Maturing a nanobody against a fish pyrin domain protein

The surface covered here is mostly helical and rich in positive charge, with a greasy strip running through it. It belongs to Pyrin domain-containing protein from Pomacentridae, the damselfish family, and the sequence shown may be only one domain of it. The binder is a nanobody. Every structure and ranking below is computed by a model, and nothing has been measured at the bench.

Target sequence: MTTPKEILLRTLEELGKEEFDKFKWYLNQEGVLEDFKSIPKSRLEDANRVNTVDQMVQINGTTNAIKVTEKVLMKMNKIELVRKISRTIKECTGK

Starting binder sequence: QVQLVESGGGLVQAGGSLRLSCAASGRIDSDAAFGWFRQAPGKEREFVAVVWWSSGSTDYAHSVKGRFTISRDNAKNTVYLQMNSLKPEDTAVYYCAVFQPDEDGYFEVYWGQGTQVTVSS

This is the structural model for those sequences.
């Protein structure tokens, strides 16, 4: 079965370098993540996609890491990717 | 939670125009985005356009840029798709969708029933 961390990793792998850097920028922003703990810049600036997934889960927990990812991707206009994630998560949580 | 009703589809000749409407009832979250998707026979549903409910920011599929315009009217809970310079390949059932957090905070997608657009050559 695909784990939540694997879903998040596959999601970040869909982003190009500039998009991934922007994704990390949003994770550090207070206003964007007001309902969730922002991730300090020092933990993100050299993080690859695997490290970033680990940071999201460590700081916010698995459920909130997914919610944060969806919210950030919506703000980045990645609607098709959010649709894909939503379908995958429903398949995994429906078990 | 939220219900969507599309209208405005029909038969039009190539080069013509149509305007689709999507009326939403129920709760619309400030983080919501409304999208138009389409599905031609034998194909998967594909993205057409999106508008962010609060900011009004938009994005489009490459195949429709410059021809289609998505807009919204927050007061009427309605989203529109203006389709100009229509081509036979635009023939499809067009679906309105809203992407917003559910009660648990996960983004869910809610779909309308679809409206047929047929573009004759």
């Amino acid at each position: 079965m695909t784990t939540p961390k694997e879903i998040l990793l596959r999601t970040l792998e869909e982003l190009g370098k500039e998009e991934f850097d922007k994704f990390k920028w949003y994770l550090n922003q207070e206003g964007v993540l007001e309902d969730f703990k922002s991730i300090p810049k020092s933990r993100l600036e050299d993080a690859n996609r695997v490290n970033t997934v680990d940071q999201m889960v460590q700081i916010n927990g698995t459920t909130n890491a997914i919610k944060v990812t969806e919210k950030v991707l919506m703000k980045m206009n990645k609607i098709e990717l959010v649709r894909k994630i939503s379908r995958t998560i429903k398949e995994c949580t429906g078990k | 939670q939220v219900q969507l009703v599309e209208s405005g589809g029909g038969l039009v000749q190539a080069g013509g125009s149509l305007r689709l409407s999507c009326a939403a009832s129920g709760r619309i979250d400030s983080d919501a985005a409304f999208g138009w998707f389409r599905q031609a026979p034998g194909k998967e549903r594909e993205f057409v356009a999106v508008v962010w409910w609060s900011s009004g920011s938009t994005d489009y599929a490459h195949s429709v840029k410059g021809r289609f315009t998505i807009s919204r009217d927050n007061a009427k809970n309605t989203v529109y798709l203006q389709m100009n310079s229509l081509k036979p390949e635009d023939t499809a059932v067009y679906y309105c969708a809203v992407f917003q957090p559910d009660e648990d905070g996960y983004f869910e997608v809610y779909w309308g029933q679809g409206t047929q657009v047929t573009v004759s050559s």

Residues are numbered sequentially along each chain as shown, not by an antibody scheme. On the target, Lys67, Lys71, Arg83, Lys90 and Lys95 supply positive charge, Ile66, Met74, Ile79, Val82 and Ile89 supply the greasy strip, and Asn77 sits in a loop at one edge. In the starting model, the binder's CDR3 does most of the work: Phe99 lies against target Met74, Ile79 and Arg83, Tyr106 covers Thr63, Ile66 and Lys67, Phe107 sits over Glu70, Lys71 and Met74, and Glu108 forms a salt bridge with Lys90. From CDR1, Asp31 pairs with target Lys71. From CDR2, Trp52 reaches Met74 and Asn77.

Substitutions are tried in turn, each on the working design, which is the best so far.

1. The first design carries D59N, in CDR2. It ranks level with its parent, so the starting binder remains the working design. The original Asp59 only grazes target Asn77, while Asn59 rests against it more fully. The swap removes a negative charge, but the partner is neutral, which may be why little changes.

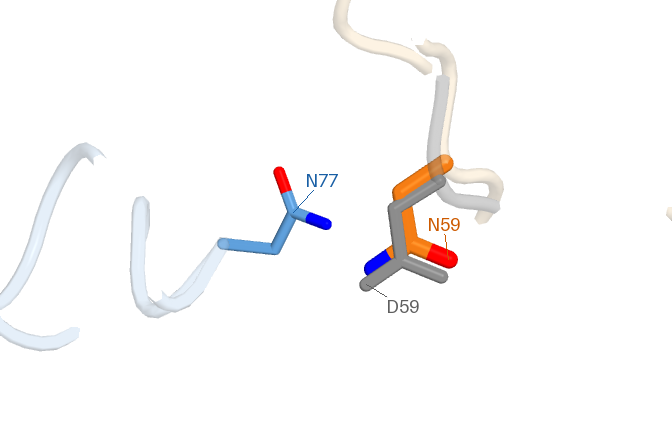
Close-up of D59N beside target Asn77, with the old side chain gray, the new one orange and the target's residues blue. Only one of the repeated predictions is pictured each time, with dashes for its possible hydrogen bonds; the text follows the consensus of the predictions, so the two can differ.

2. The next design combines W53Y in CDR2 with P101E in CDR3. It ranks higher than the starting binder and becomes the working design. Residue 53 has no lasting contact with the target before or after. Pro101 has none either, but Glu101 forms a salt bridge with target Lys71, and the binder's unchanged Trp52 now also touches Ile79. The new charge pair is a plausible contributor, though the two substitutions are not separated.

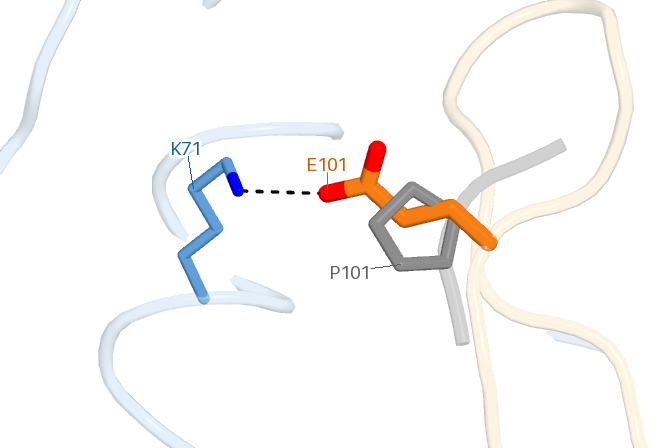
Close-up of P101E beside target Lys71.

3. D59E/E108D lengthens one acid in CDR2 and shortens another in CDR3. By the score it is neither superior nor inferior, and the working design stays. Glu59 rests more fully on target Asn77 than Asp59 does. Asp108 keeps the salt bridge with target Lys90 and adds a hydrogen bond to Ser86, while the binder's Trp52 loses its hydrogen bond to Asn77. Charge is preserved at both positions, which probably explains the small effect.

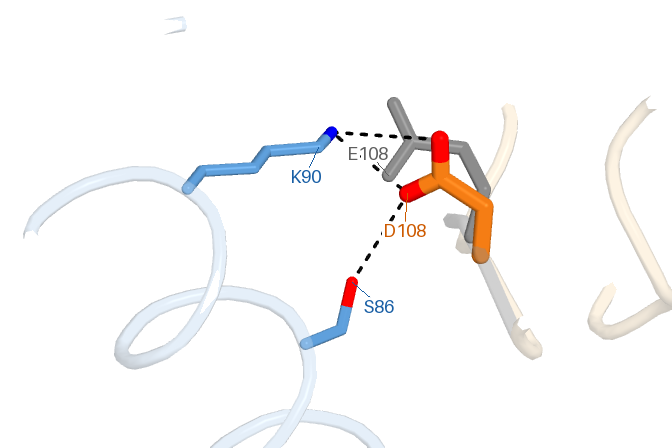
Close-up of E108D beside target Ser86 and Lys90.

4. E101Y/Y106M changes two CDR3 positions. It underperforms the working design in silico and is not carried forward. Glu101 gives up its salt bridge with target Lys71, and Tyr101 hydrogen-bonds to Glu70 instead. Tyr106 leaves Ile66 and Lys67, and Met106 touches Arg87. The whole binder shifts, and its Asp31 also loses Lys71. Losing negative charge near Lys71 likely hurts, but the share owed to each substitution is unknown.

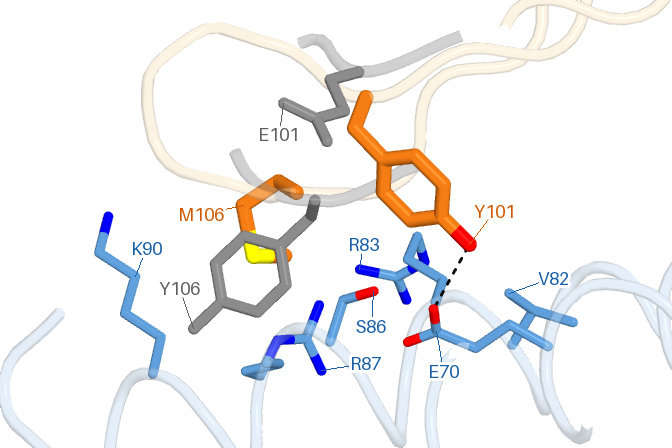
Close-up of E101Y and Y106M, with the old binder laid onto the new pose, near target Glu70, Val82, Arg83, Ser86, Arg87 and Lys90.

5. F99V/Y106N trims two CDR3 aromatics. It ranks far lower, so the working design is kept. Before the change, Phe99 lies against target Met74, Ile79 and Arg83, and Tyr106 covers Ile66 and Lys67. Afterwards the model cannot place the binder reliably, so no new contacts can be read. Both replacements are smaller, and lost greasy surface is a reasonable suspect, with the blame undivided.

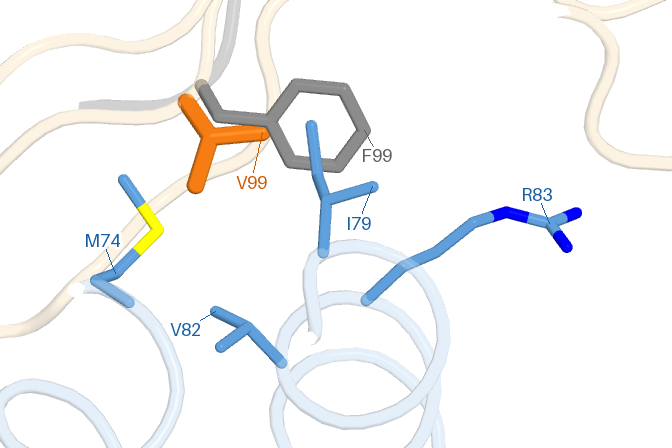
Close-up of F99V near target Met74, Ile79, Val82 and Arg83.

6. F107R/E108Q alters neighbouring CDR3 residues. It is far inferior by the score, and the working design stands. Phe107 had covered target Glu70, Lys71, Met74 and Val82, with its backbone hydrogen-bonded to Glu70 and Ser86, while Glu108 held a salt bridge with Lys90. The variant has no dependable placement. Together the substitutions add a positive charge and remove a negative one beside a basic surface, which probably causes repulsion.

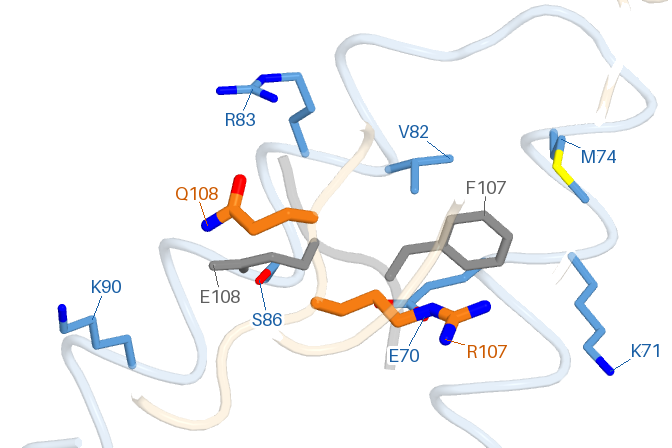
Close-up of F107R and E108Q near target Glu70, Lys71, Met74, Val82, Arg83, Ser86 and Lys90.

7. F107Q tests position 107 alone. The design ranks lower than the working design, which is retained. Gln107 still touches target Val82, and its backbone still hydrogen-bonds to Ser86, but the contacts with Glu70, Lys71 and Met74 are gone and the binder settles in a different pose. A polar side chain is probably a poor substitute for the greasy ring that Phe107 offers.

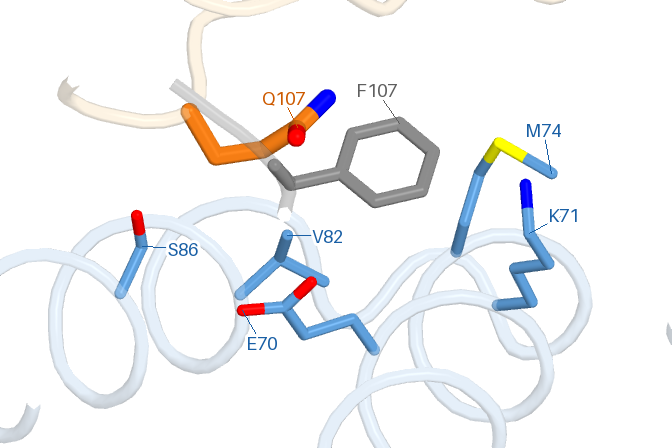
Close-up of F107Q near target Glu70, Lys71, Met74, Val82 and Ser86.

8. Y106N/V109Q places two polar side chains in CDR3. It underperforms by a wide margin in silico, and the working design does not change. Tyr106 had rested on target Ile66 and Lys67, and Val109 on Arg83. With both replaced, the model offers no trustworthy pose. The loss of greasy surface may matter, but the pair cannot show which position matters more.

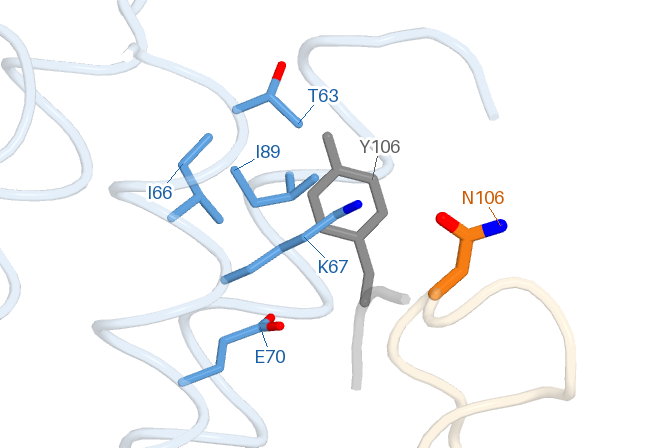
Close-up of Y106N, laid onto the earlier design's pose, near target Thr63, Ile66, Lys67, Glu70 and Ile89.

9. I28L/D102N pairs a CDR1 substitution with one in CDR3. It ranks far higher and becomes the working design. Residue 28 makes no lasting contact in either form. Asp102 merely skims target Lys90, whereas the side chain of Asn102 hydrogen-bonds to the backbone of Lys95. Nearby, the binder's Asp104 now touches Lys95, and Trp52 trades its hydrogen bond to Asn77 for one to the backbone of Met74. The added polar contact may help, but the two substitutions arrive together.

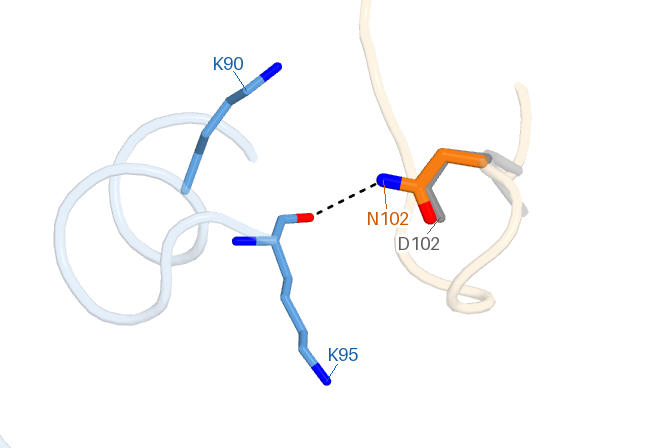
Close-up of D102N beside target Lys90 and Lys95.

10. F99Y adds a single hydroxyl group to the CDR3 aromatic. The design is far inferior by the score, and the working design remains. Phe99 sits against target Met74, Ile79 and Arg83, but the variant has no reliable pose to compare. The likeliest reason is that the added polar group is unwelcome in a largely greasy spot.

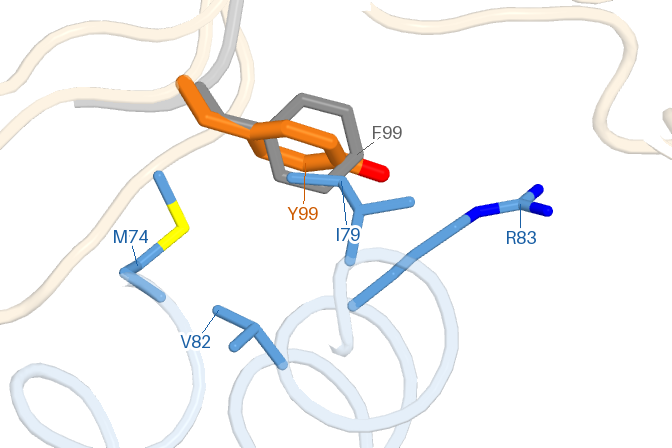
Close-up of F99Y near target Met74, Ile79, Val82 and Arg83.

11. W52L/N102Y changes CDR2 and CDR3 together. It ranks far lower and is set aside. Trp52 had hydrogen-bonded to the backbone of target Met74; Leu52 cannot, and rests on Met74, Lys75 and Asn77. Tyr102 loses the hydrogen bond that Asn102 made to the backbone of Lys95. The binder's Ser57 and Thr58 gain hydrogen bonds to Asn77, evidently too little to compensate. Lost polar contacts are a fair explanation for the pair, not for either substitution alone.

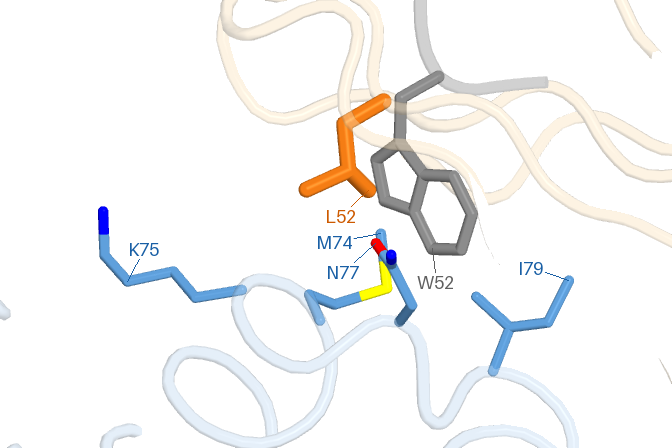
Close-up of W52L near target Met74, Lys75, Asn77 and Ile79.

12. F99W enlarges the CDR3 aromatic. In silico it falls far short of the working design, which is kept. Phe99's contacts with target Met74, Ile79 and Arg83 have no readable successors, because the model does not settle on a pose. Trp is larger than Phe, so crowding is a plausible cause.

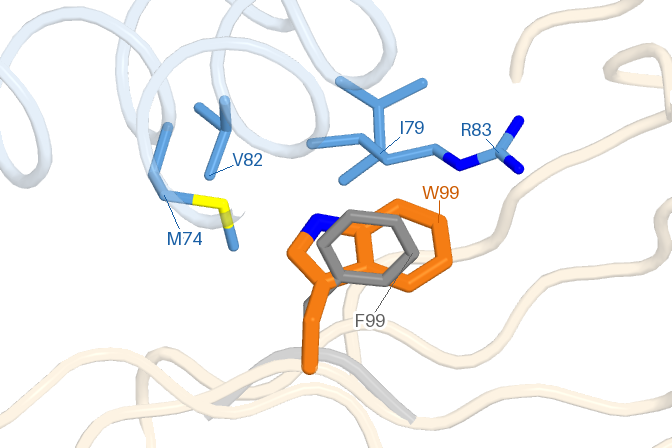
Close-up of F99W, laid onto the earlier design's pose, near target Met74, Ile79, Val82 and Arg83.

13. D104F/Y106D exchanges an acid for an aromatic and, two residues on, an aromatic for an acid. It ranks far lower, and the working design stands. Asp104 had touched target Lys95 while its backbone hydrogen-bonded to Lys67, and Tyr106 had covered Ile66, Lys67, Ile89 and Lys95. The variant has no dependable pose. Swapping the two characters probably mismatches both spots, though their effects are not separated.

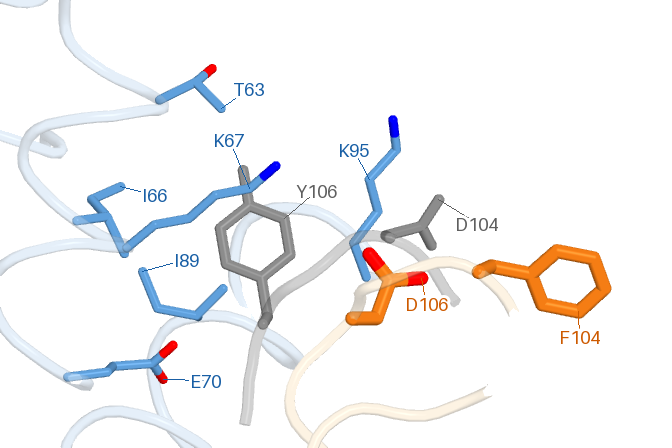
Close-up of D104F and Y106D, laid onto the earlier design's pose, near target Thr63, Ile66, Lys67, Glu70, Ile89 and Lys95.

14. W52Q replaces the large CDR2 aromatic with a smaller polar residue. It is far superior by the score and becomes the working design. Gln52 keeps the side-chain hydrogen bond to the backbone of target Met74 and adds one to Asn77, giving up Trp52's broad contact with Met74, Asn77 and Ile79. The binder's Ser57 also hydrogen-bonds to Asn77, and Phe37 reaches Ile79, although Asn102 loses its bond to Lys95. A polar side chain probably suits the edge near Asn77 better.

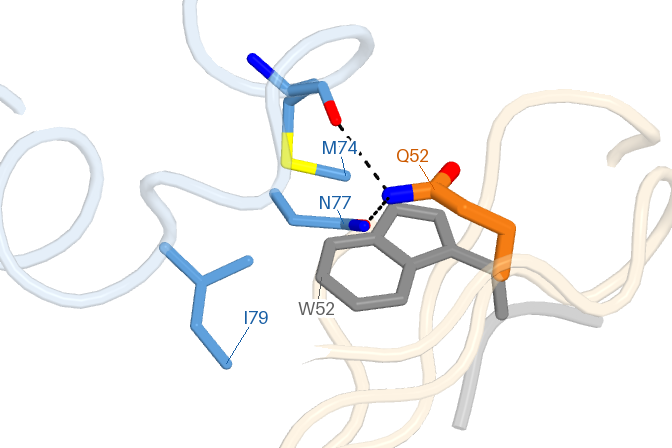
Close-up of W52Q near target Met74, Asn77 and Ile79.

15. F99W is tried in this new background. It ranks far lower, and the working design is unchanged. This time the pose is readable: Trp99 still touches target Met74, Ile79, Val82 and Arg83, and even gains a hydrogen bond to the backbone of Ile79. Elsewhere, however, the binder's Phe37 and the backbone of Arg45 lose Arg83, and Tyr106 loses Lys95. The larger side chain may disturb its surroundings more than it helps locally.

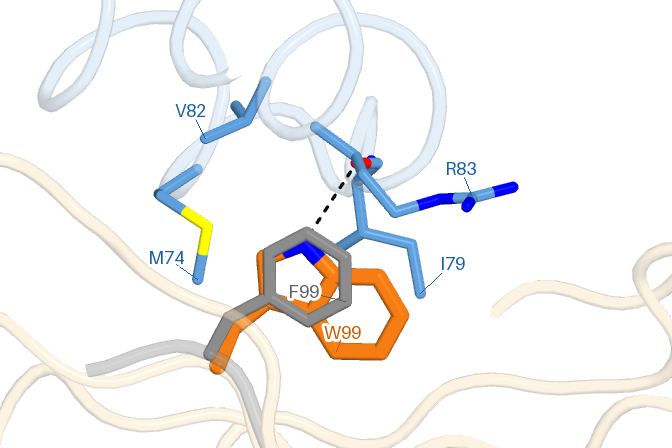
Close-up of F99W near target Met74, Ile79, Val82 and Arg83.

16. E101D/E108T modifies two CDR3 acids. It underperforms heavily in silico and is not adopted. Asp101 keeps the salt bridge with target Lys71, but Thr108 makes no lasting contact where Glu108 had paired with Lys90. The binder's Tyr106 also loses Lys95. The missing charge at position 108 is the more visible loss, though the shorter acid at 101 cannot be cleared.

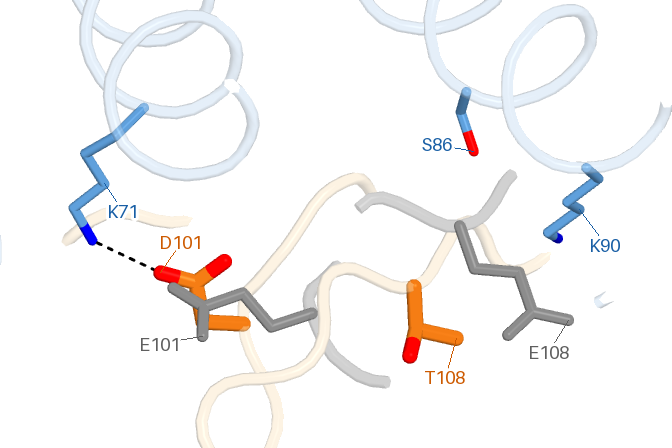
Close-up of E101D and E108T near target Lys71, Ser86 and Lys90.

17. V109Y puts a bulky aromatic at the end of CDR3's contact stretch. The design is far inferior by the score, so the working design stays. Tyr109 touches target Arg83, as Val109 does, and adds Ser86. Meanwhile the binder's Phe99 loses Val82 and Arg83, and Tyr106 loses Lys95. The extra size probably costs neighbouring contacts more than it earns.

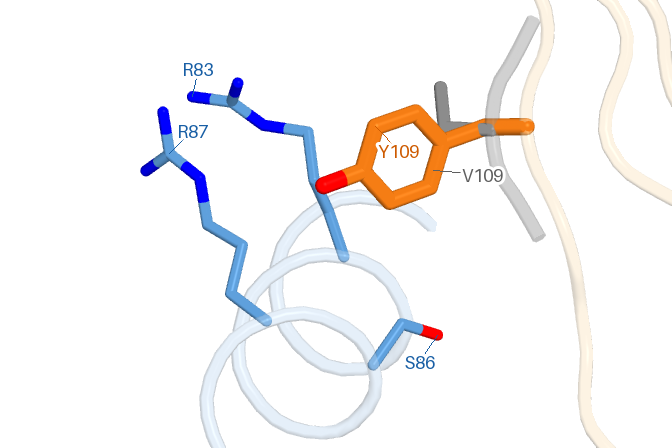
Close-up of V109Y near target Arg83, Ser86 and Arg87.

18. A32V/F99L pairs a slightly larger CDR1 residue with a non-aromatic CDR3 one. It ranks about level with the working design, which is retained. Leu99 still lies against target Met74, Ile79 and Val82 but no longer touches Arg83. Ala32's glancing contact with Met74 disappears, while the binder's Asn102 regains its hydrogen bond to the backbone of Lys95. Leu is still greasy and not oversized, which may be why the change is tolerated.

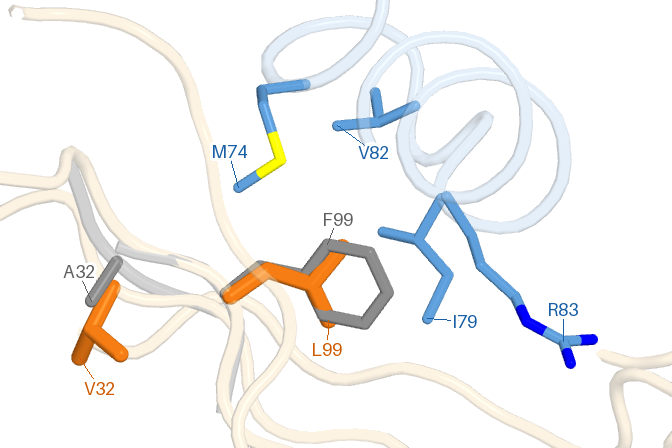
Close-up of A32V and F99L near target Met74, Ile79, Val82 and Arg83.

The best design overall is the one set by W52Q. It carries I28L, W52Q, W53Y, P101E and D102N, and it ranks far higher than the starting binder in silico.

Final binder sequence: QVQLVESGGGLVQAGGSLRLSCAASGRLDSDAAFGWFRQAPGKEREFVAVVQYSSGSTDYAHSVKGRFTISRDNAKNTVYLQMNSLKPEDTAVYYCAVFQENEDGYFEVYWGQGTQVTVSS

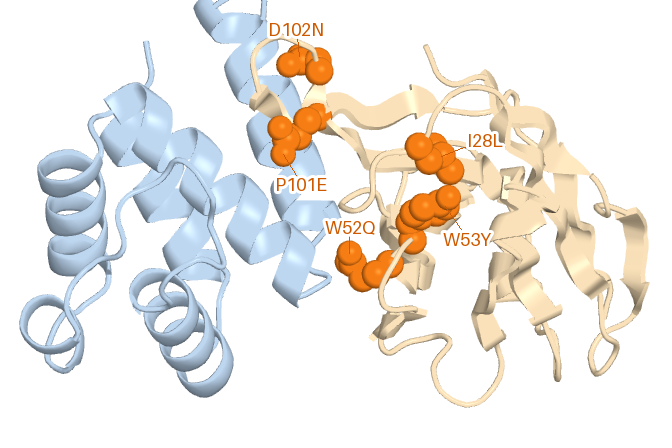
The whole final complex, with the target pale blue, the binder pale orange and the side chains that differ from the start shown as orange spheres.

What does this target want from a binder? The predictions favor a greasy CDR3 core with acids around it. Position 99 faces target Met74, Ile79, Val82 and Arg83 and suits a mid-sized, greasy side chain: Phe serves well and Leu appears tolerated, whereas Tyr and Trp each rank far lower. Position 107 favors Phe over Gln. Tyr106 covers Ile66, Lys67, Ile89 and Lys95, and every design that replaces it ranks lower, but always alongside another substitution. At position 109, small Val is favored over bulky Tyr.

The lysines call for negative charge. Acids at binder positions 31 and 101 pair with target Lys71, and one at 108 pairs with Lys90. Asp seems acceptable at 108, while designs without an acid there rank far lower, each with a second change that clouds the reading. Near Asn77, polar Gln at position 52 is clearly favored over Trp, while position 59 tolerates Asp, Asn or Glu. Asn at 102 looks promising but is never tested alone.

The things to avoid, as far as these predictions go, are positive charge facing the basic patch, polar groups in the greasy strip, and extra bulk at positions 99 and 109. Whether any of these designs binds in reality remains unknown.